Engineer: The target is an Fe-S cluster protector protein from an unclassified Acidobacteriota bacterium, and the binder is a nanobody.

Target sequence: MPQCRRCGKAGDSPPPHRIPFPPEVKEKVASSVCAECWREWEDMEVKVINEYRLNFLDPDHRAMLQRACLEYLNLQA

Starting nanobody: QVQLVESGGGMVQPGGSLRLSCAASGFAVRYAYMSWVRRAPGKGPEWVSTILAYNGGTSYADSVKGRFTISRDNAKNTLYLQMNSLKPEDTALYYCTAIDYDDSDSGDVDVLYWGQGTQVTVSS

Folding the sequences together gives this model.
């Protein structure tokens, strides 16, 4: 991709199968951020689930994780 | 179609250990958010632990942290829960769960799948 929305650099896109979110979020990430920034989110994701004590039984917590991802990657609408 | 089959439960004395297994089919465990959840007698479901898709980061409920370890074997498509220093309060039916966003046949986007559960009983 020519310009990552998070870092502003050119880089490879993350493979869609590495984005374990619903299709709309998966497509937005894959088209907008580079693989390096996605890897940085993966590291941040571990911190988010532990800091906020996310419970994956709770659909609101699953939605919160997706919102945190979009915010971190500068993909908020 | 997604299927989760738990095994490895049983009776154990306090302080003992068990390892639970969850054999998955219909998706690759590497690409899913997977959790262990337990249901003690007369109680609702209690989240125990999660392993994150791909990167494998883990989280645990405070009640089990330091005693339980979630892991997976991608080649066997299996999730595990190693339970050490078991207490009577760990007695429950233990379920494996998964979130599958790639199920094109169901039409559901955010569906939580459950196994049948495996019983763990900790008593003297």
């Amino acid at each position: 991709m020519p310009q990552c929305r998070r870092c502003g650099k050119a880089g490879d896109s993350p493979p869609p199968h590495r984005i374990p979110f619903p299709p709309e979020v998966k497509e937005k990430v894959a088209s907008s951020v580079c693989a390096e920034c996605w890897r940085e989110w993966e590291d941040m994701e571990v911190k988010v689930i532990n800091e906020y004590r996310l419970n994956f039984l709770d659909p609101d917590h699953r939605a919160m994780l997706q919102r945190a991802c979009l915010e971190y990657l500068n993909l908020q609408a | 179609q997604v299927q989760l089959v738990e095994s490895g439960g049983g009776m154990v004395q306090p302080g003992g250990s068990l390892r639970l297994s969850c054999a998955a089919s219909g998706f690759a465990v590497r690409y899913a958010y997977m959790s262990w959840v337990r249901r003690a007698p007369g109680k609702g479901p209690e989240w125990v632990s999660t392993i994150l898709a791909y990167n494998g980061g883990t989280s645990y409920a405070d009640s089990v942290k330091g005693r339980f370890t979630i892991s997976r074997d991608n080649a066997k498509n299996t999730l595990y829960l190693q339970m050490n220093s078991l207490k009577p309060e760990d007695t429950a039916l233990y379920y494996c769960t998964a979130i599958d966003y790639d199920d094109s046949d169901s039409g559901d986007v955010d569906v939580l799948y459950w196994g049948q559960g495996t019983q763990v009983t900790v008593s003297s």

Where do they meet?

Analyst: The site combines nonpolar target loop residues, Pro20 to Pro22, Phe56 and Leu57, with helices bearing Glu42, Glu45, Val46, Ile49 and Arg62. Numbering is sequential along each chain, with no antibody scheme. All structures and binding effects here are computed, not measured.

Engineer: In the binder's CDR2, Leu52 lies against target Glu45, Val46 and Ile49. What does Leu52 to Val do?

Analyst: The design is predicted to bind far more weakly than the start, which remains the parent, our best design so far. Valine touches target Ile49 and Phe56 but loses Glu45 and Val46. It is probably too short to span that helix face.

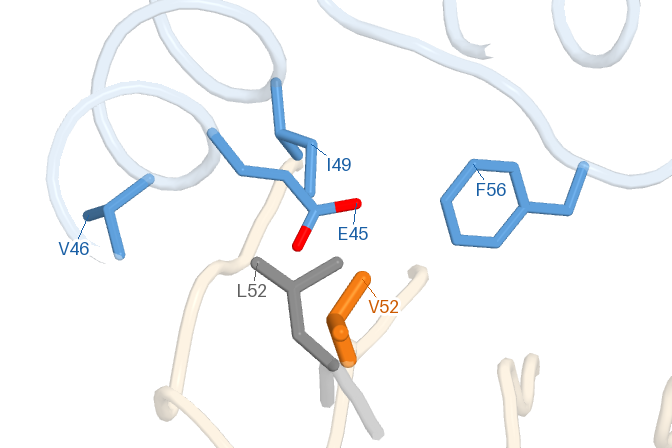
Leu52 to Val, with the old side chain gray, the new one orange, and target Glu45, Val46, Ile49 and Phe56 blue. Only one of the repeated predictions is pictured each time, with dashes for its possible hydrogen bonds; only those that persist from model to model count as bonds in the text.

Engineer: Tyr33 in CDR1 touches target Pro20, Phe21, Phe56 and Leu65 and hydrogen-bonds to Glu45, while Ala53 in CDR2 meets Pro20. How about Tyr33 to Val with Ala53 to Tyr?

Analyst: That comes out far behind in the prediction. Tyr53 reaches target His17, Arg18 and Pro20, but Val33 keeps only Phe56. Losing a ring that bridges loops and helices is the likely cost, though the changes aren't separated.

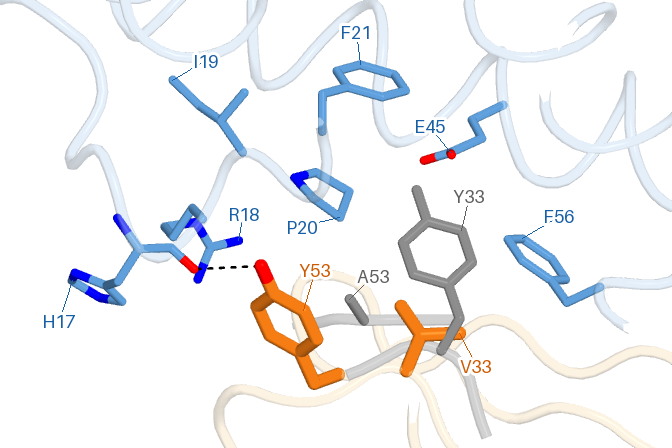
Tyr33 to Val and Ala53 to Tyr, with target His17, Arg18, Pro20, Phe21, Glu45 and Phe56.

Engineer: The binder's Asn55, in CDR2, rests on target Glu42 and hydrogen-bonds to Glu45. What about Asn55 to Asp?

Analyst: It is expected to hurt. Aspartate holds no steady target contact, plausibly because the two glutamates repel its negative charge.

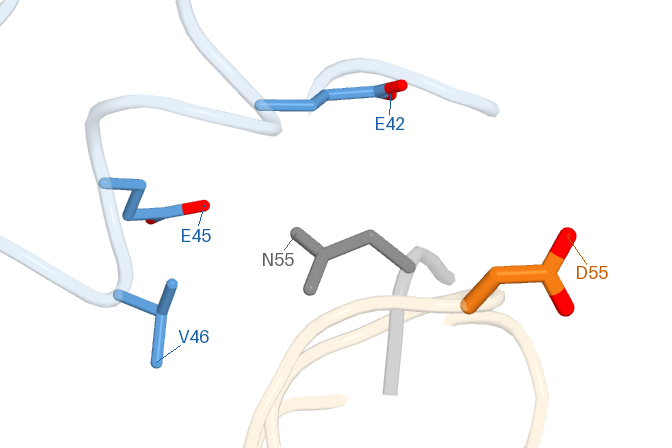
Asn55 to Asp beside target Glu42, Glu45 and Val46.

Engineer: And Asn55 to Thr, beside the same glutamates?

Analyst: This design is predicted to bind better and becomes the parent. Threonine stays against target Glu42 but gives up the hydrogen bond to Glu45. A small neutral residue seems to suit this acidic patch, though the contacts don't explain its advantage over asparagine.

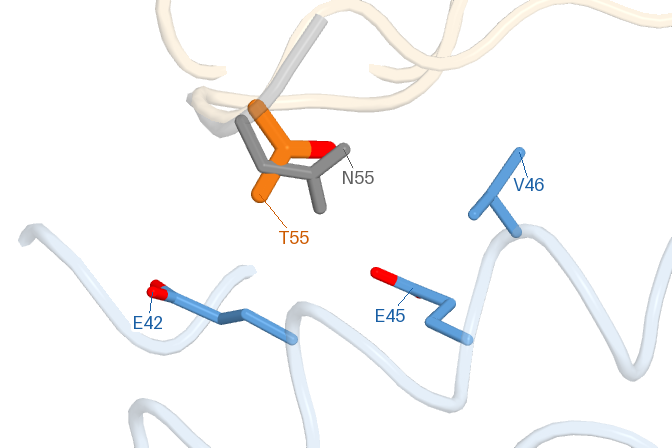
Asn55 to Thr beside target Glu42, Glu45 and Val46.

Engineer: In CDR3, Tyr101 covers target Pro20, Phe21 and Pro22, and Asp103 has no stable contact. What follows from Tyr101 to Met with Asp103 to Phe?

Analyst: The result is expected to be a weaker binder. Met101 retains only target Pro20, and Phe103 just grazes Pro23. Aromatic rings stack well against prolines, so a flexible methionine may be a poor substitute.

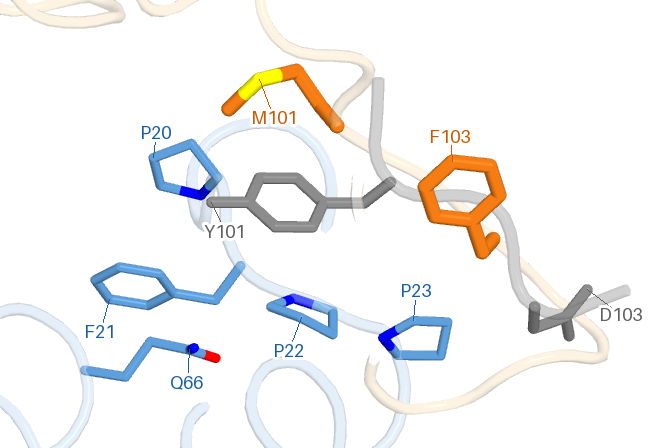
Tyr101 to Met and Asp103 to Phe along target Pro20 to Pro23.

Engineer: Thr50 in CDR2 touches target Phe56. Suppose Thr50 to Phe joins Tyr33 to Val and Leu52 to His, replacing the bridging ring and the leucine on the helix?

Analyst: Predicted binding is far worse. The nanobody can't be placed reliably, so there are no new contacts to describe. Altering three central side chains may spoil the fit around target Phe56 and Ile49.

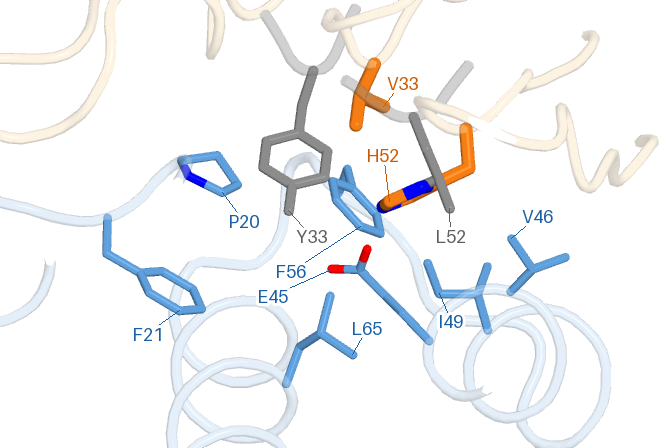
Leu52 to His and Tyr33 to Val, with target Phe21, Glu45, Ile49 and Phe56.

Engineer: Val109 in CDR3 shares target Pro22 with the binder's Tyr101. How does Val109 to Phe fare alongside Tyr33 to Val and Tyr101 to Val?

Analyst: It falls far behind in the prediction, with no trustworthy binding arrangement. Presumably a new ring at 109 cannot replace both tyrosines over the target's proline-rich loop.

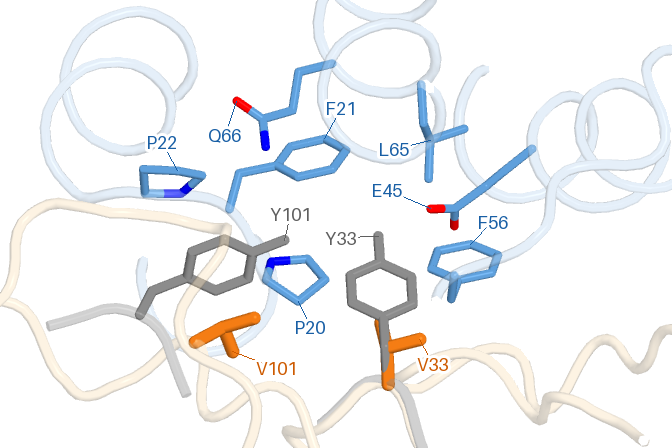
Tyr101 to Val and Tyr33 to Val, laid onto the parent's pose near target Pro20, Phe21, Pro22 and Phe56.

Engineer: What about Val109 to Ile alone, at that contact with target Pro22?

Analyst: Predicted binding is essentially unchanged, so the parent keeps valine. Isoleucine touches the same proline, and its extra carbon apparently adds nothing useful.

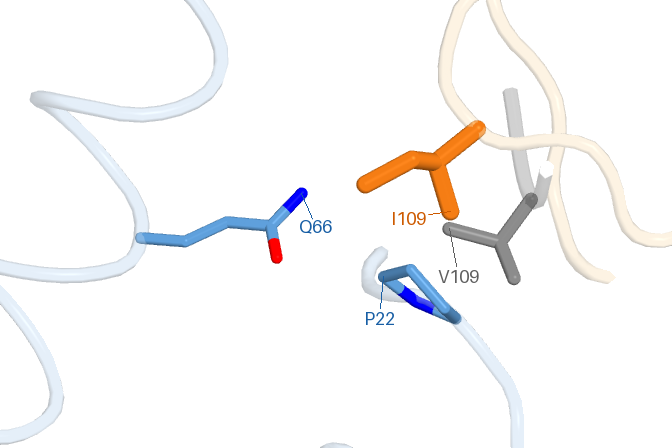
Val109 to Ile near target Pro22 and Gln66.

Engineer: The binder's Tyr33 and Tyr101 both lean on target Pro20 and Phe21. What of Tyr33 to Asp with Tyr101 to Met?

Analyst: The pair is expected to hurt greatly, and the nanobody's placement becomes uncertain. Both rings are gone, and aspartate would bring a negative charge into a largely nonpolar spot beside target Glu45, probably a poor match.

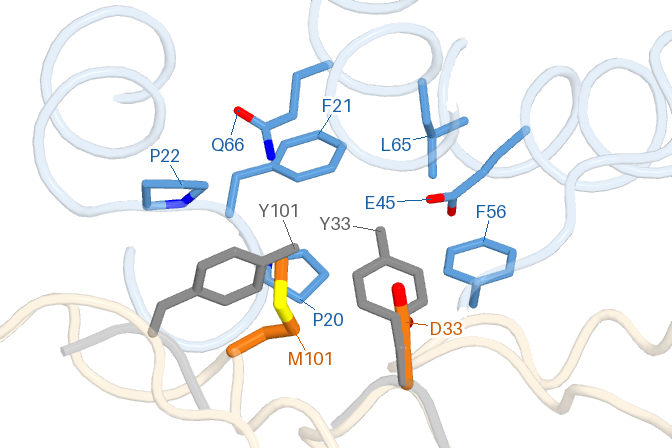
Tyr33 to Asp and Tyr101 to Met, laid onto the parent's pose near target Pro20, Phe21, Glu45 and Phe56.

Engineer: Take Thr50 to Val, Ile99 to Met and Tyr101 to Leu. Thr50 meets target Phe56, Ile99 in CDR3 meets Phe56 and Arg62, and Tyr101 covers the proline-rich loop.

Analyst: That design is predicted to bind much more weakly. Val50 and Met99 keep those partners. Leu101 holds target Pro20 and makes a backbone hydrogen bond to Lys26, but loses Phe21 and Pro22. The missing ring is again a suspect, although the other changes may contribute.

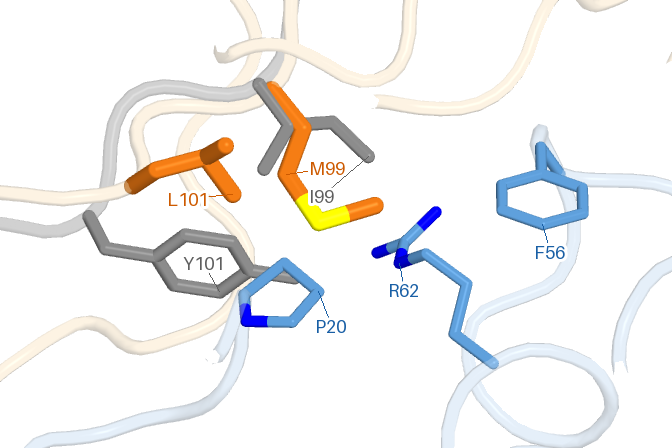
Tyr101 to Leu and Ile99 to Met near target Pro20, Phe56 and Arg62, with the parent laid onto the new pose.

Engineer: Ser35 in CDR1 only brushes target Phe56, which the binder's Ile99 contacts along with Arg62. What happens with Ser35 to Gly and Ile99 to Ala?

Analyst: It comes out behind in the prediction. Gly35 has no lasting contact, and Ala99 scarcely reaches target Arg62. Trimming both probably leaves empty space beside Phe56.

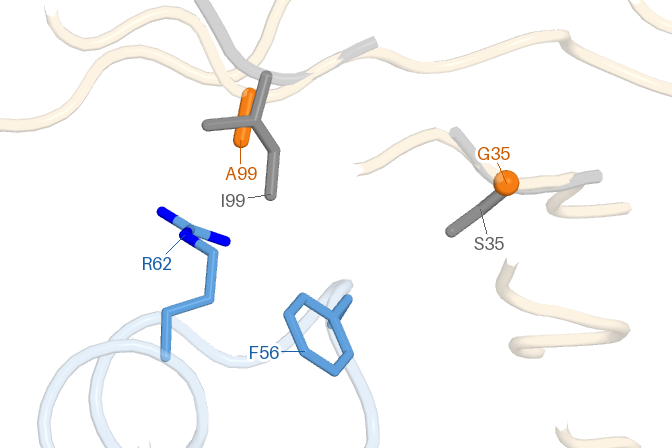
Ile99 to Ala and Ser35 to Gly, with target Phe56 and Arg62.

Engineer: Tyr31 in CDR1 skims target His17 and Pro20, while Leu52 and Ser59 in CDR2 share target Ile49. How about Tyr31 to Gln, Leu52 to Lys and Ser59 to Asn?

Analyst: This is expected to be a far weaker binder, and its modelled position is too doubtful to give contacts. Burying lysine's charge against target Val46 and Ile49 could be costly, but that change isn't isolated.

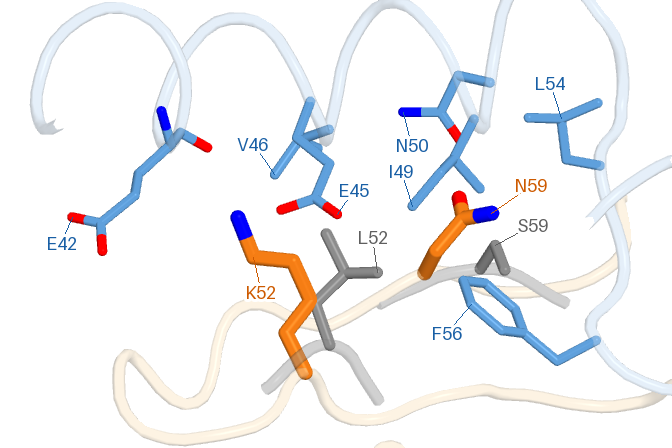
Leu52 to Lys and Ser59 to Asn, with target Glu45, Val46, Ile49 and Asn50.

Engineer: Gly57 in CDR2 makes only glancing contact with target Val46. What does Gly57 to Gln do?

Analyst: The design is predicted to bind worse. Glutamine rests on target Val46 and hydrogen-bonds to the Glu42 backbone. Nearby, binder Thr58 loses its backbone bond to target Asn50, and binder Ser59 trades its Ile49 contact for a bond to Asn50. Glycine may allow a loop shape worth more than the added contacts.

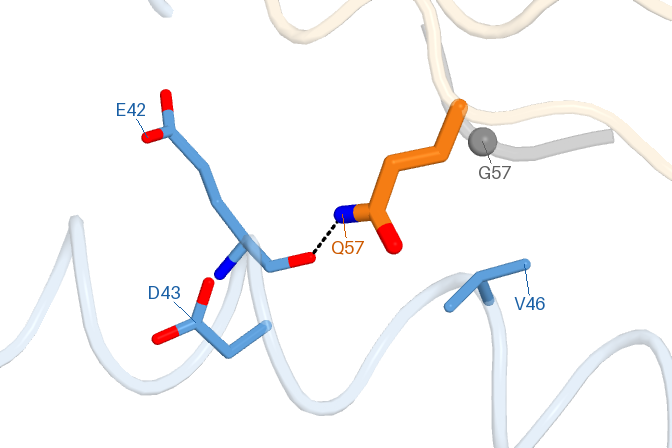
Gly57 to Gln beside target Glu42, Asp43 and Val46.

Engineer: Neither Ala28 nor Ala32 in CDR1 steadily touches the target. What about Ala28 to Thr with Ala32 to His?

Analyst: Together they are expected to help, and both enter the parent. Neither new residue has a steady contact either, so the interface doesn't explain the gain. They might support the shape of the loop carrying Tyr33.

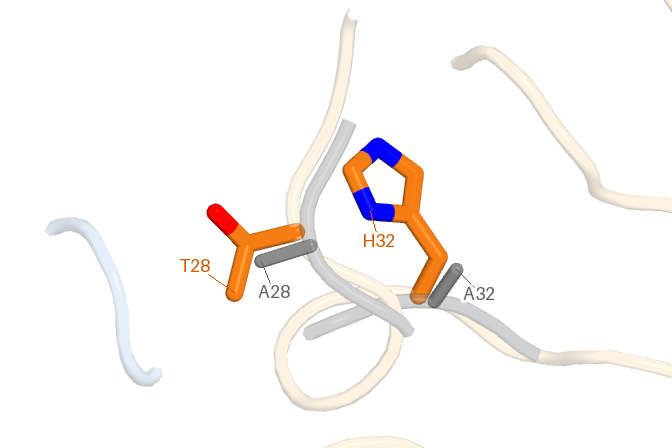
Ala28 to Thr and Ala32 to His, with no target residue close enough to draw.

Engineer: Tyr54 in CDR2 lies against target His17 and Arg18, while Asp103 and Ser104 in CDR3 graze target Pro23 and Glu24, respectively. How do Tyr54 to Asn, Asp103 to Pro and Ser104 to Glu fare?

Analyst: The design is predicted to bind more tightly, so all three carry forward. Asn54 touches target Arg18 and hydrogen-bonds to its backbone, and binder Tyr101 gains a bond to the target's Pro20 backbone. Pro103 and Glu104 have no stable contacts. The new bonds may help, or proline may stiffen CDR3, but no single change can be credited.

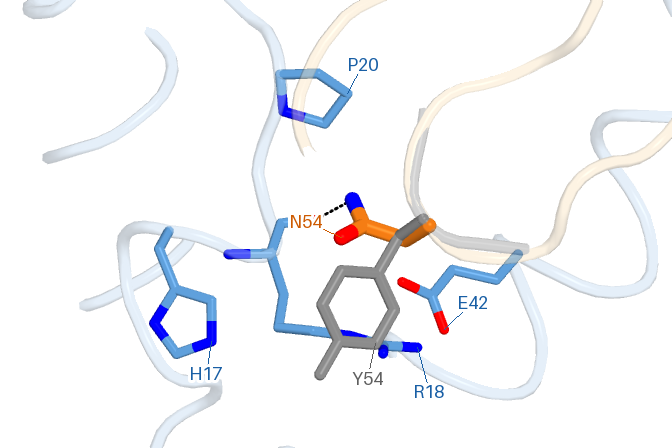
Tyr54 to Asn among target His17, Arg18, Pro20 and Glu42.

Engineer: The binder's Tyr33 still bridges the site, and Thr55 touches target Glu42. What of Tyr33 to Trp with Thr55 to Arg?

Analyst: That lands far behind the parent in the prediction. Tryptophan keeps most of tyrosine's contacts, including the bond to target Glu45. Arg55 forms a salt bridge with target Asp43 but sits near the positive Arg39, and binder Tyr101 loses its bond to Pro20. Repulsion or added bulk could be responsible.

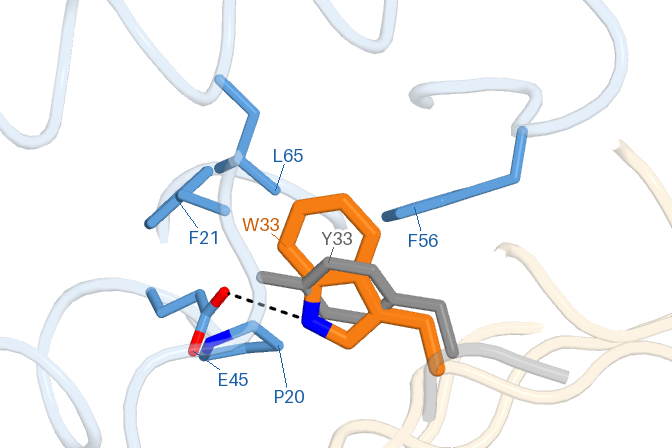
Tyr33 to Trp among target Pro20, Phe21, Glu45, Phe56 and Leu65.

Engineer: In CDR2, Thr58 bonds through its backbone to target Asn50, and Ser59 touches target Ile49. What happens with Thr58 to Val and Ser59 to Thr?

Analyst: Weaker binding is predicted. Val58 only brushes target Val46 and Asn50, while Thr59 keeps Ile49 and bonds to Asn50. Despite some added contacts elsewhere, binder Asn54 and Tyr101 lose their bonds to the target backbone, suggesting a less favorable seating.

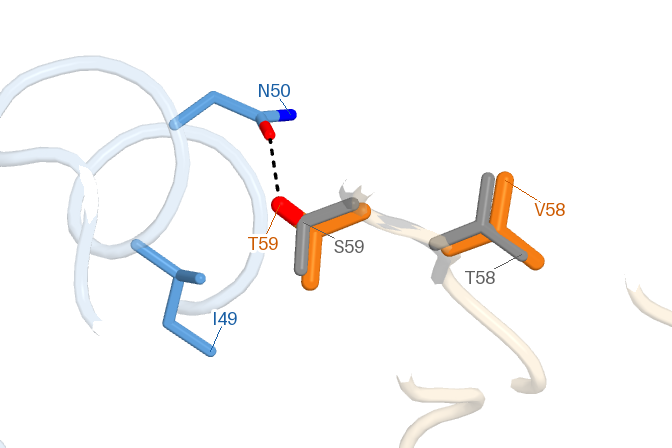
Ser59 to Thr and Thr58 to Val beside target Ile49 and Asn50.

Engineer: And Leu52 to Met, where leucine spans target Glu45, Val46 and Ile49?

Analyst: It is expected to hurt, so leucine stays. Methionine keeps target Glu45 and Ile49 but misses Val46, as valine does. Leucine's combination of length and branching seems to fit this surface better than either.

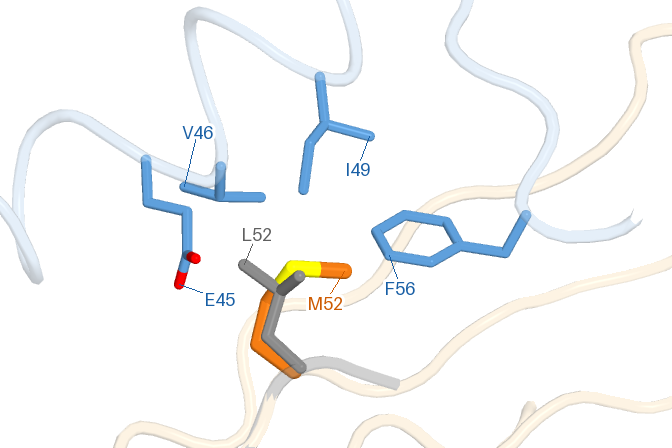
Leu52 to Met, with target Glu45, Val46, Ile49 and Phe56.

Engineer: Which design leads overall?

Analyst: The one carrying Ala28 to Thr, Ala32 to His, Tyr54 to Asn, Asn55 to Thr, Asp103 to Pro and Ser104 to Glu. It is predicted to bind far better than the start.

Its sequence: QVQLVESGGGMVQPGGSLRLSCAASGFTVRYHYMSWVRRAPGKGPEWVSTILANTGGTSYADSVKGRFTISRDNAKNTLYLQMNSLKPEDTALYYCTAIDYDPEDSGDVDVLYWGQGTQVTVSS

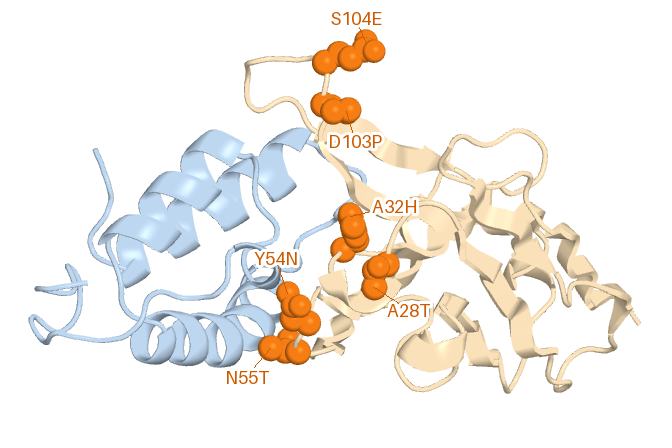
The whole final complex, with the target pale blue, the binder pale orange and side chains that differ from the start as orange spheres.

Engineer: What does this target want from a binder?

Analyst: The predictions favor tyrosine at binder position 33, bridging the nonpolar patches and bonding to target Glu45, and another at 101 over the prolines, though both are only changed alongside other residues. They favor leucine at 52 against the helix, glycine at 57 and a small neutral threonine at 55. Thr28 with His32, and Asn54 with Pro103 and Glu104, are favored as groups.

Around that core, the modelled binder sets Thr50 against target Phe56, Ile99 against Arg62 and framework Trp114 against Leu57. Its Asp62 and Asp110 form salt bridges with target Arg53 and Arg62, although no design tests their value.

The predictions argue against removing the central rings, putting aspartate at 55 beside the target's glutamates, or replacing Leu52, even with valine or methionine. They also disfavor combinations that put charge into the nonpolar core, shrink positions 35 and 99, or enlarge positions 33 and 55.